# A nanobody against a HEAT repeat domain-containing protein

A helical phenylalanine, close in sequence to a tyrosine and a proline, marks the site studied here on a HEAT repeat domain-containing protein. The binder is a 114-residue nanobody, numbered sequentially and not by an antibody scheme. All structures and binding outcomes are computed predictions; nothing is measured in an assay.

Target sequence: MHTPADHLELARTENDGRVLHRLVRSPYPFVWQALAANPHTPPAALLELSAARDSAWNDNRLLRLLAEHPRADRTVLRAVLDATAAVLAEGERPYAAVLALAGREELEAGEVERLGTLRGASARLRGLLARRLDSRAPDRA

Starting nanobody: QVQLQESGGGLVQAGGSLRLSCAASGSTSGIEFMGWYRQAPGKQREFVAISAGSRTDLAGSVKGRFTISRDNAKNTVYLQMNSLEPEDTAVYYCNVIQDARSYWGQGTQVTVSA

Predicted structure:
């Protein structure tokens, strides 16, 4: 039995990374978002999800979830950064994803700061971004 | 908490039409995913239709006869059911997905007489 509701429940509750990875093939943004929120979803699946597209609202939500994911390594976060930059360049405003990326020390501050130079980035976003980047571990001993 | 109000069920002759409605209220922020399922006596609940972001899907058994649509301003999903058959007799449930959780309506009975 493979209703969309069944796939959602599995994406929410499953802990086997292989099962979770197969669910990436679902055509439904709510399954992608549940996978991106499941702490057991493996980095390879997160990477594939970074390329999933539906609508501005759903895409921005997915990118934020991926940027916040505990298993997102530098490779995944770089892909999310690139996808977020593309969305900004189109004039969209994925600000939750931008700010989530700014909190990830796996990314260089300059890489994230560049997002503020793109078409969709307002002066308010640039200010929030700078503040978030300044609050990172600024002085390593 | 989202609350769902279904309407439009009833008794209809085979070949007839019905339109089901489901309005979401309460904590409705960001509802992008609304759909319909049904359950006939003695059978498992089955998928009927979903509006999921930019995508709409219908079960093969109702494709060509049923149409799903929504009014985002009212957070309402509709199921237009045409060319109804006795096999469409079931309780129809509205489903909303918010924050990766399913919410279900109380169900509305559709009965199609021969």

Each round makes substitutions in the template, the best design so far, and is compared with it.

## CDR2 and CDR3

Round 1. For the A52V+D57I variant, predicted affinity declines sharply. In the template, CDR2 residue Ala52 rests against the target's Tyr28 and Phe30, and Asp57 hydrogen-bonds to that tyrosine. The variant cannot be placed reliably. Valine may crowd the rings, and isoleucine cannot make the hydrogen bond, but the two effects are not separated.

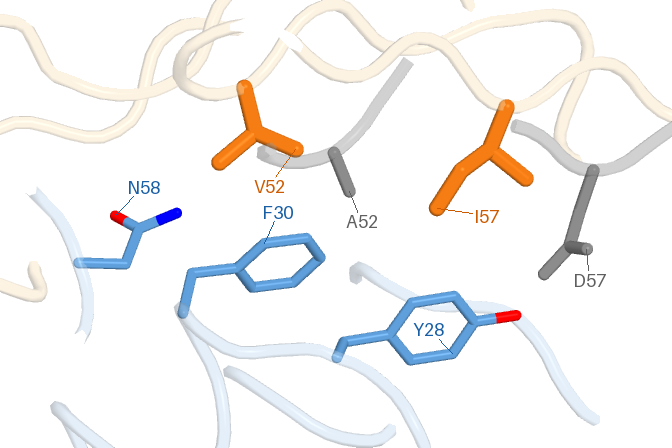
A52V+D57I beside target Tyr28, Phe30 and Asn58, with old side chains gray, new ones orange and target residues blue. In every panel, a dashed line is a polar contact in that particular model; some don't hold up in repeat predictions, and the text doesn't count them.

Round 2. L58Y+R101L, compared with the template, is predicted to enhance affinity. CDR2 position 58 makes no lasting contact with either side chain. In CDR3, leucine replaces an arginine that sits near the target's Arg12 and packs against that residue. Relief of charge repulsion is a plausible cause, although neither substitution is tested alone. Both are carried forward.

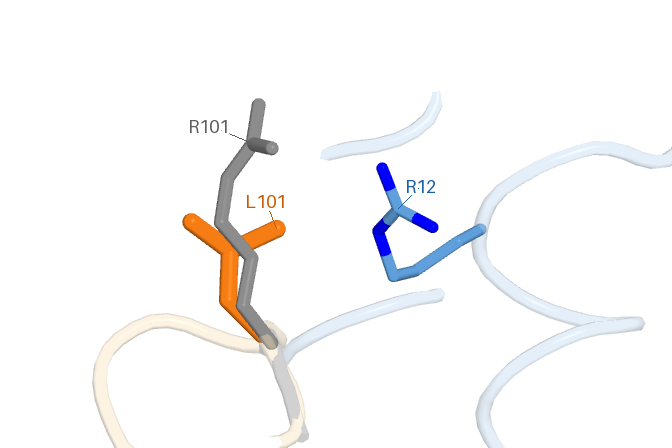
R101L beside target Arg12.

Round 3. When S54K+S102W enters the binder, predicted affinity falls steeply, and no dependable binding mode emerges. The template's Ser54, in CDR2, hydrogen-bonds to target Asp54 through backbone and side chain, while Ser102, in CDR3, only grazes target Leu8. Both replacements are much larger and could be hard to accommodate.

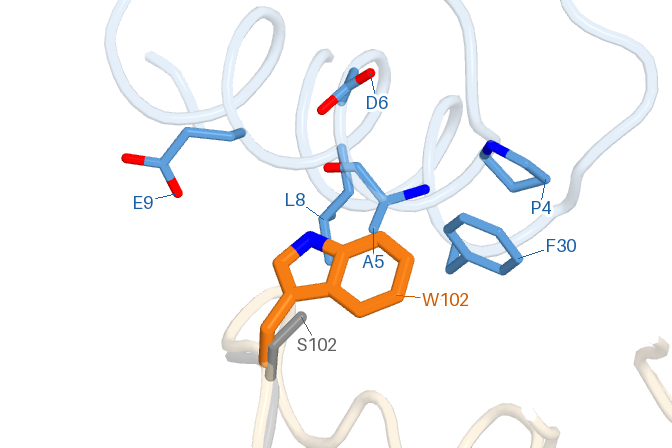
S102W laid onto the template's pose, near target Pro4, Ala5, Leu8 and Phe30.

Round 4. For D57N+A100I, the computed affinity improves. The binder's Asn57 keeps the hydrogen bond to target Tyr28 without a charge. Ile100, in CDR3, retains alanine's contacts with target Arg12 and Ala34 and also reaches Gln33. The binder's Leu101 slips off Arg12, but its Arg55 gains a salt bridge to target Asp54 and hydrogen bonds to the backbone of Pro27 and Arg53. Either the added packing or these polar links could contribute. The pair joins the template.

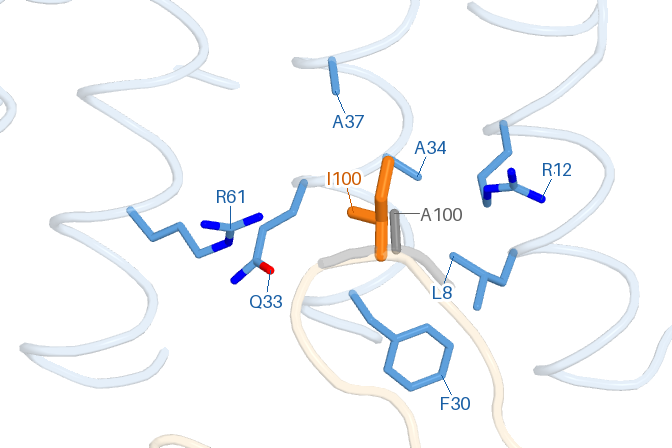
A100I among target Arg12, Gln33, Ala34 and their neighbors.

Round 5. N57T is predicted to reduce affinity. Threonine only brushes target Tyr28, so the hydrogen bond disappears, and the binder's Phe33, Ala52 and Arg55 also give up contacts. This single substitution suggests that position 57 needs a polar group with the reach of asparagine or aspartate.

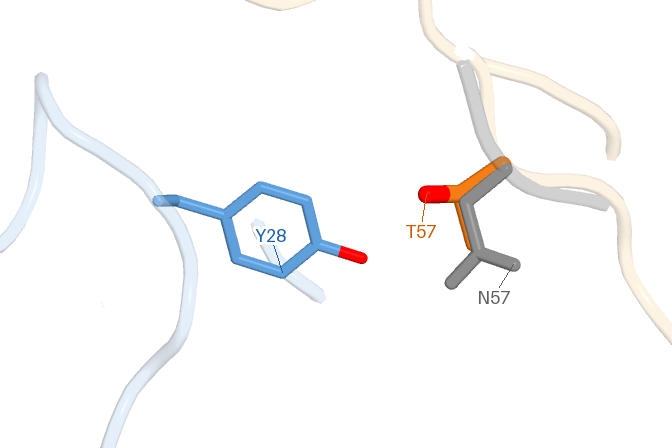
N57T beside target Tyr28.

## CDR1 and the surface around target Phe30

Round 6. With E32R+I97N in the binder, modelled affinity drops sharply. The template's Glu32, in CDR1, lies against target Trp57, and Ile97, in CDR3, against Leu8 and Phe30. The variant has no trustworthy pose. An amide probably suits this nonpolar patch poorly, though the charge reversal may also matter.

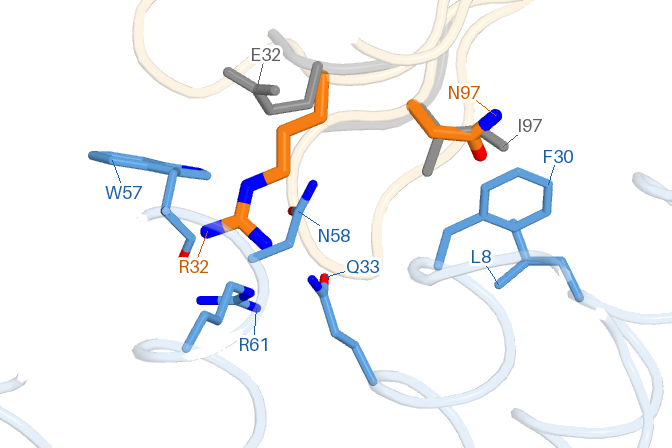
E32R+I97N laid onto the template's pose, near target Leu8, Phe30, Trp57 and Asn58.

Round 7. For the E32T+I97Y variant, predicted affinity declines by a wide margin, again without a credible complex. Threonine offers less surface to target Trp57, and tyrosine may be too bulky for the space beside Leu8 and Phe30. Their shares of the loss are unknown.

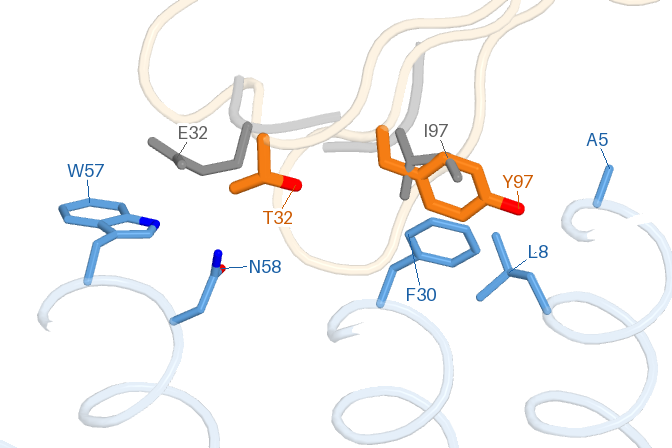
E32T+I97Y laid onto the template's pose, near target Leu8, Phe30 and Trp57.

Round 8. F33W is predicted to preserve affinity. At this CDR1 position, tryptophan keeps phenylalanine's packing on target Pro29 and Phe30 and trades Asn58 for Tyr28. The binder's Glu32 leaves target Trp57 and hydrogen-bonds to Asn58, but also nears the like-charged Asp54. Gains and losses appear to cancel, and the template keeps Phe33.

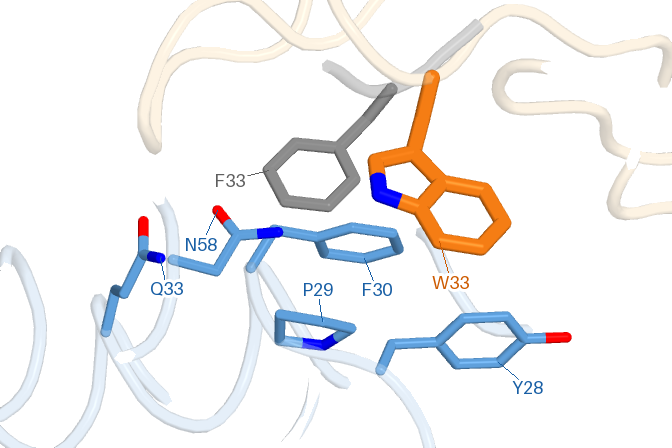
F33W beside target Tyr28, Pro29, Phe30, Gln33 and Asn58.

## The loops around target Asp54 and Trp57

Round 9. When G53R is put into CDR2, predicted affinity holds. Glycine lightly touches target Asp54 and Asn58, whereas arginine finds no stable partner despite the nearby acid. The binder's Ile50, Ala52 and Ser54 shed contacts at no evident cost. The substitution is not kept.

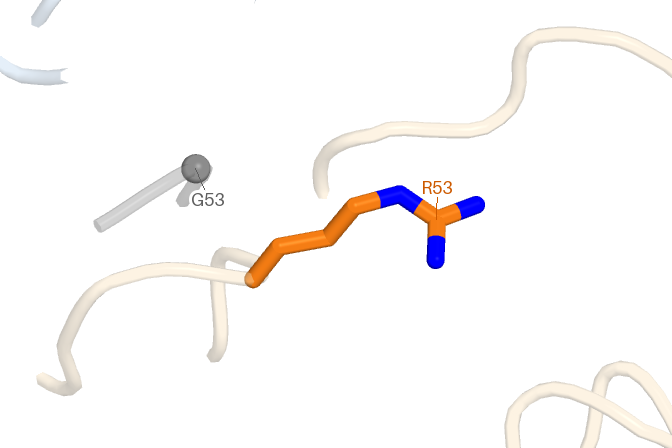
G53R, with the old binder laid onto the new pose and no target residue close enough to draw.

Round 10. For S54K+I100N, computed affinity holds steady, and the template is unchanged. The binder's Lys54 loses serine's side-chain hydrogen bond to target Asp54, but keeps the backbone one and adds packing on Ser55. Asn100 retains target Arg12 and Ala34 while losing Gln33. Lysine is tolerated here, which makes S102W the likelier cause of the loss in round 3.

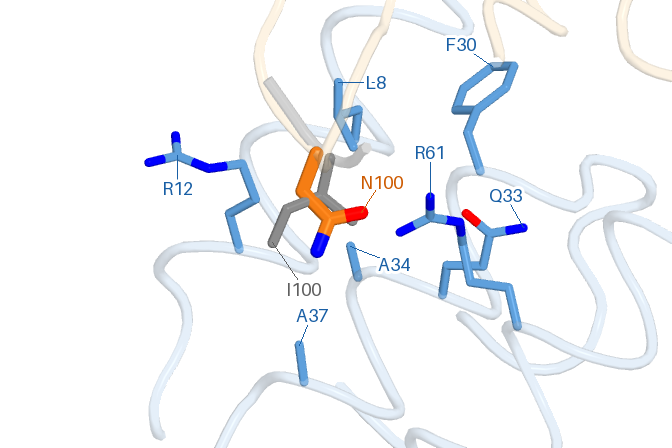
I100N among target Arg12, Gln33, Ala34 and their neighbors.

Round 11. S54A+N57S is predicted to reduce affinity. The binder's Ala54 keeps only the backbone hydrogen bond to target Asp54, and Ser57 no longer bonds to Tyr28. Given rounds 5 and 10, the loss at Tyr28 is the more probable explanation, though it is not isolated here.

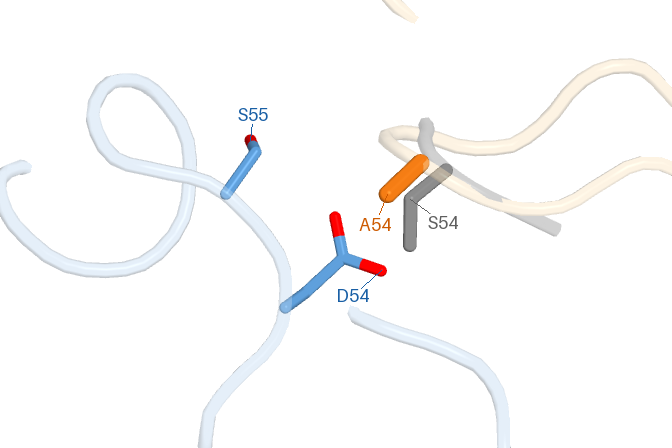
S54A beside target Asp54 and Ser55.

Round 12. With G30A in CDR1, predicted affinity rises. Glycine skims target Trp57 and alanine makes no persistent contact, so direct packing does not explain the gain. The binder's Glu32 acquires a hydrogen bond to target Asn58, perhaps because alanine restricts the loop's flexibility. G30A is carried forward.

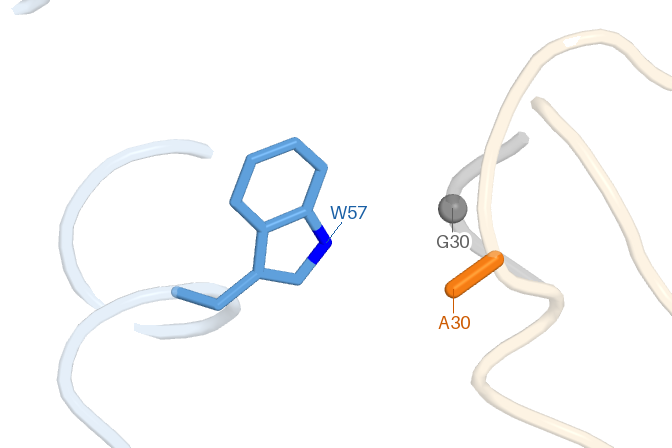
G30A beside target Trp57.

Round 13. For the S54N+D99W variant, modelled affinity declines steeply. In CDR3, tryptophan replaces Asp99's salt bridge to target Arg61 with packing alone. The binder's Asn54 disengages from target Asp54, its Glu32 leaves Trp57, and its Phe33 loses Gln33 and Asn58. The missing salt bridge may matter, but the disruption is widespread and cannot be assigned to one substitution.

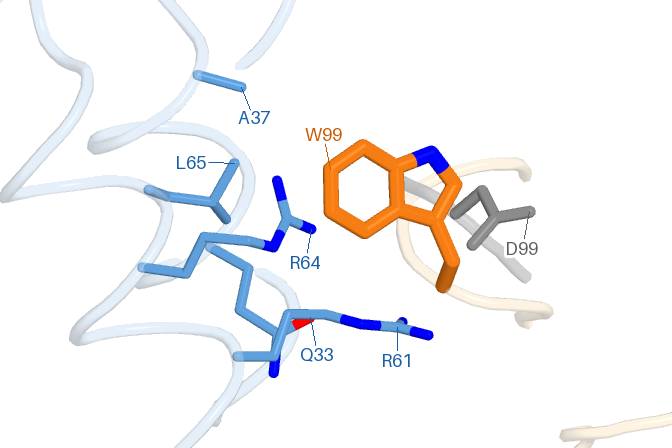
D99W beside target Arg61, with Gln33, Ala37, Arg64 and Leu65.

Round 14. E32R is predicted to lower affinity. Arginine still lies against target Trp57 but lacks glutamate's hydrogen bond to Asn58, and the binder's Phe33 and Arg55 lose some packing. The decline is milder than in round 6, suggesting that I97N added to that loss, although the templates differ.

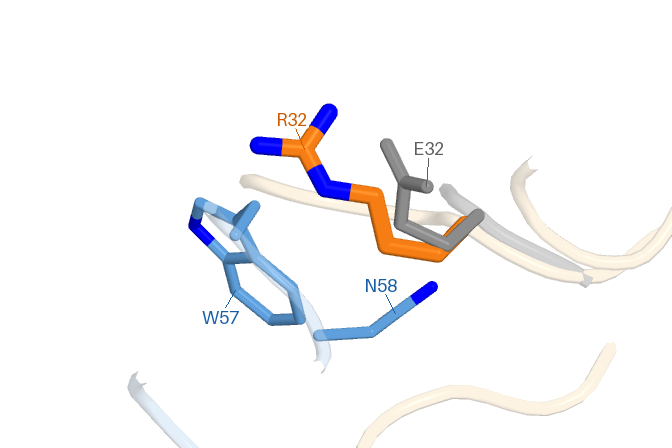
E32R beside target Trp57 and Asn58.

## The surface around target Pro29

Round 15. When F33L+I97F enters the binder, predicted affinity falls sharply, and the pose becomes uncertain. The template's Phe33 spans target Pro29, Phe30, Gln33 and Asn58, and its Ile97 also meets Phe30. Moving the aromatic ring from one position to the other preserves hydrophobicity, so shape is probably what is lost.

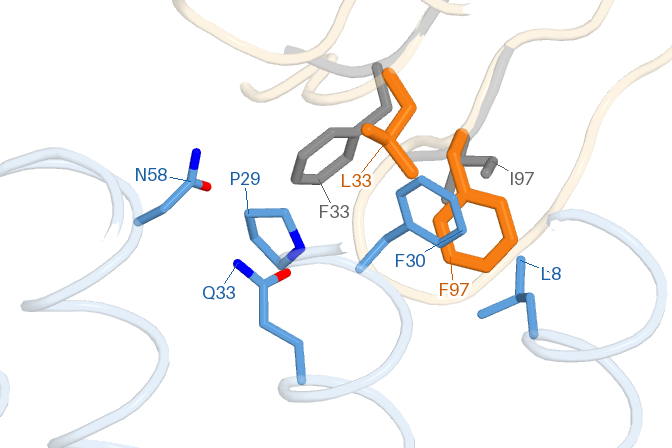
F33L+I97F laid onto the template's pose, near target Leu8, Pro29 and Phe30.

Round 16. For F33E+R55G, computed affinity declines heavily, with no reliable placement on the target. Glutamate would bring a charge against target Pro29 and Phe30. Glycine removes the CDR2 arginine that pairs with target Asp54, bonds to the backbone of Pro27 and Arg53, and rests on Trp32. Either could account for the result.

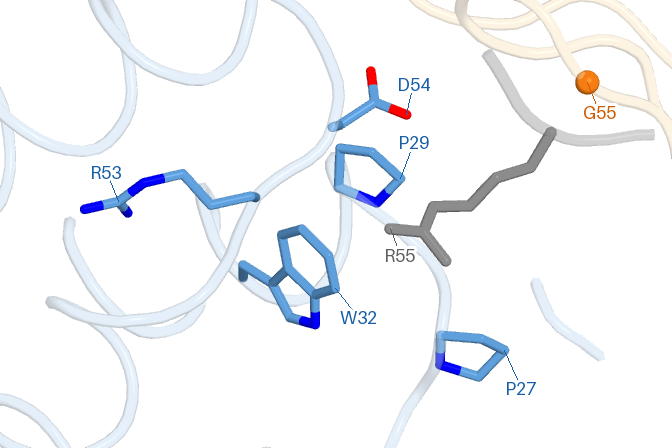
R55G laid onto the template's pose, near target Pro27, Trp32, Arg53 and Asp54.

## The complete interface

The best design comes from round 12 and carries G30A+D57N+L58Y+A100I+R101L. It is predicted to bind far better than the starting nanobody, with a confidently modelled interface.

Final sequence: QVQLQESGGGLVQAGGSLRLSCAASGSTSAIEFMGWYRQAPGKQREFVAISAGSRTNYAGSVKGRFTISRDNAKNTVYLQMNSLEPEDTAVYYCNVIQDILSYWGQGTQVTVSA

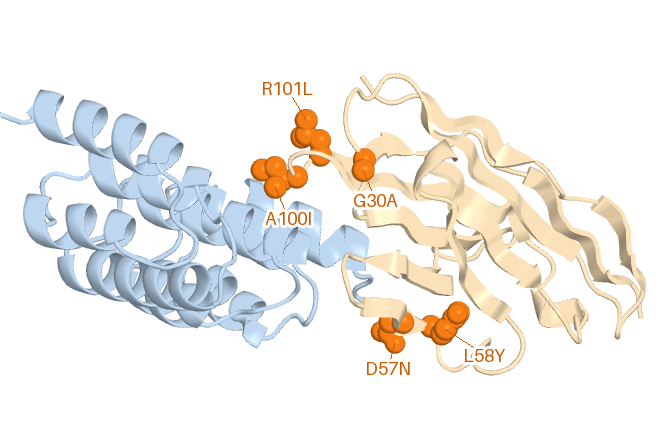
The final complex, with the target pale blue, the binder pale orange and side chains that differ from the start as orange spheres.

The predictions favor a closely fitted nonpolar center around target Phe30: an aromatic residue at binder position 33 and isoleucine at 97, supported by Ile50 and Ala52. Every variant replacing Ile97 fares far worse, though always with a second substitution. The framework's Tyr37, Phe47 and Trp104, never varied, cover target Thr3 to Ala5.

Around this center, the predictions favor binder Asn57 for target Tyr28, Glu32 for Trp57 and Asn58, Arg55 for Asp54, and Asp99 for Arg61; the last two choices rest on paired substitutions. Alanine is preferred to glycine at binder position 30, and uncharged residues at 100 and 101 suit target Arg12. Binder positions 53 and 54 allow some variation.

The changes to avoid, by these predictions, are short polar side chains at binder position 57 and arginine at 32. Less certainly, they include a positive charge at 101, glutamate at 33, polar or aromatic residues at 97, and tryptophan at 99 or 102.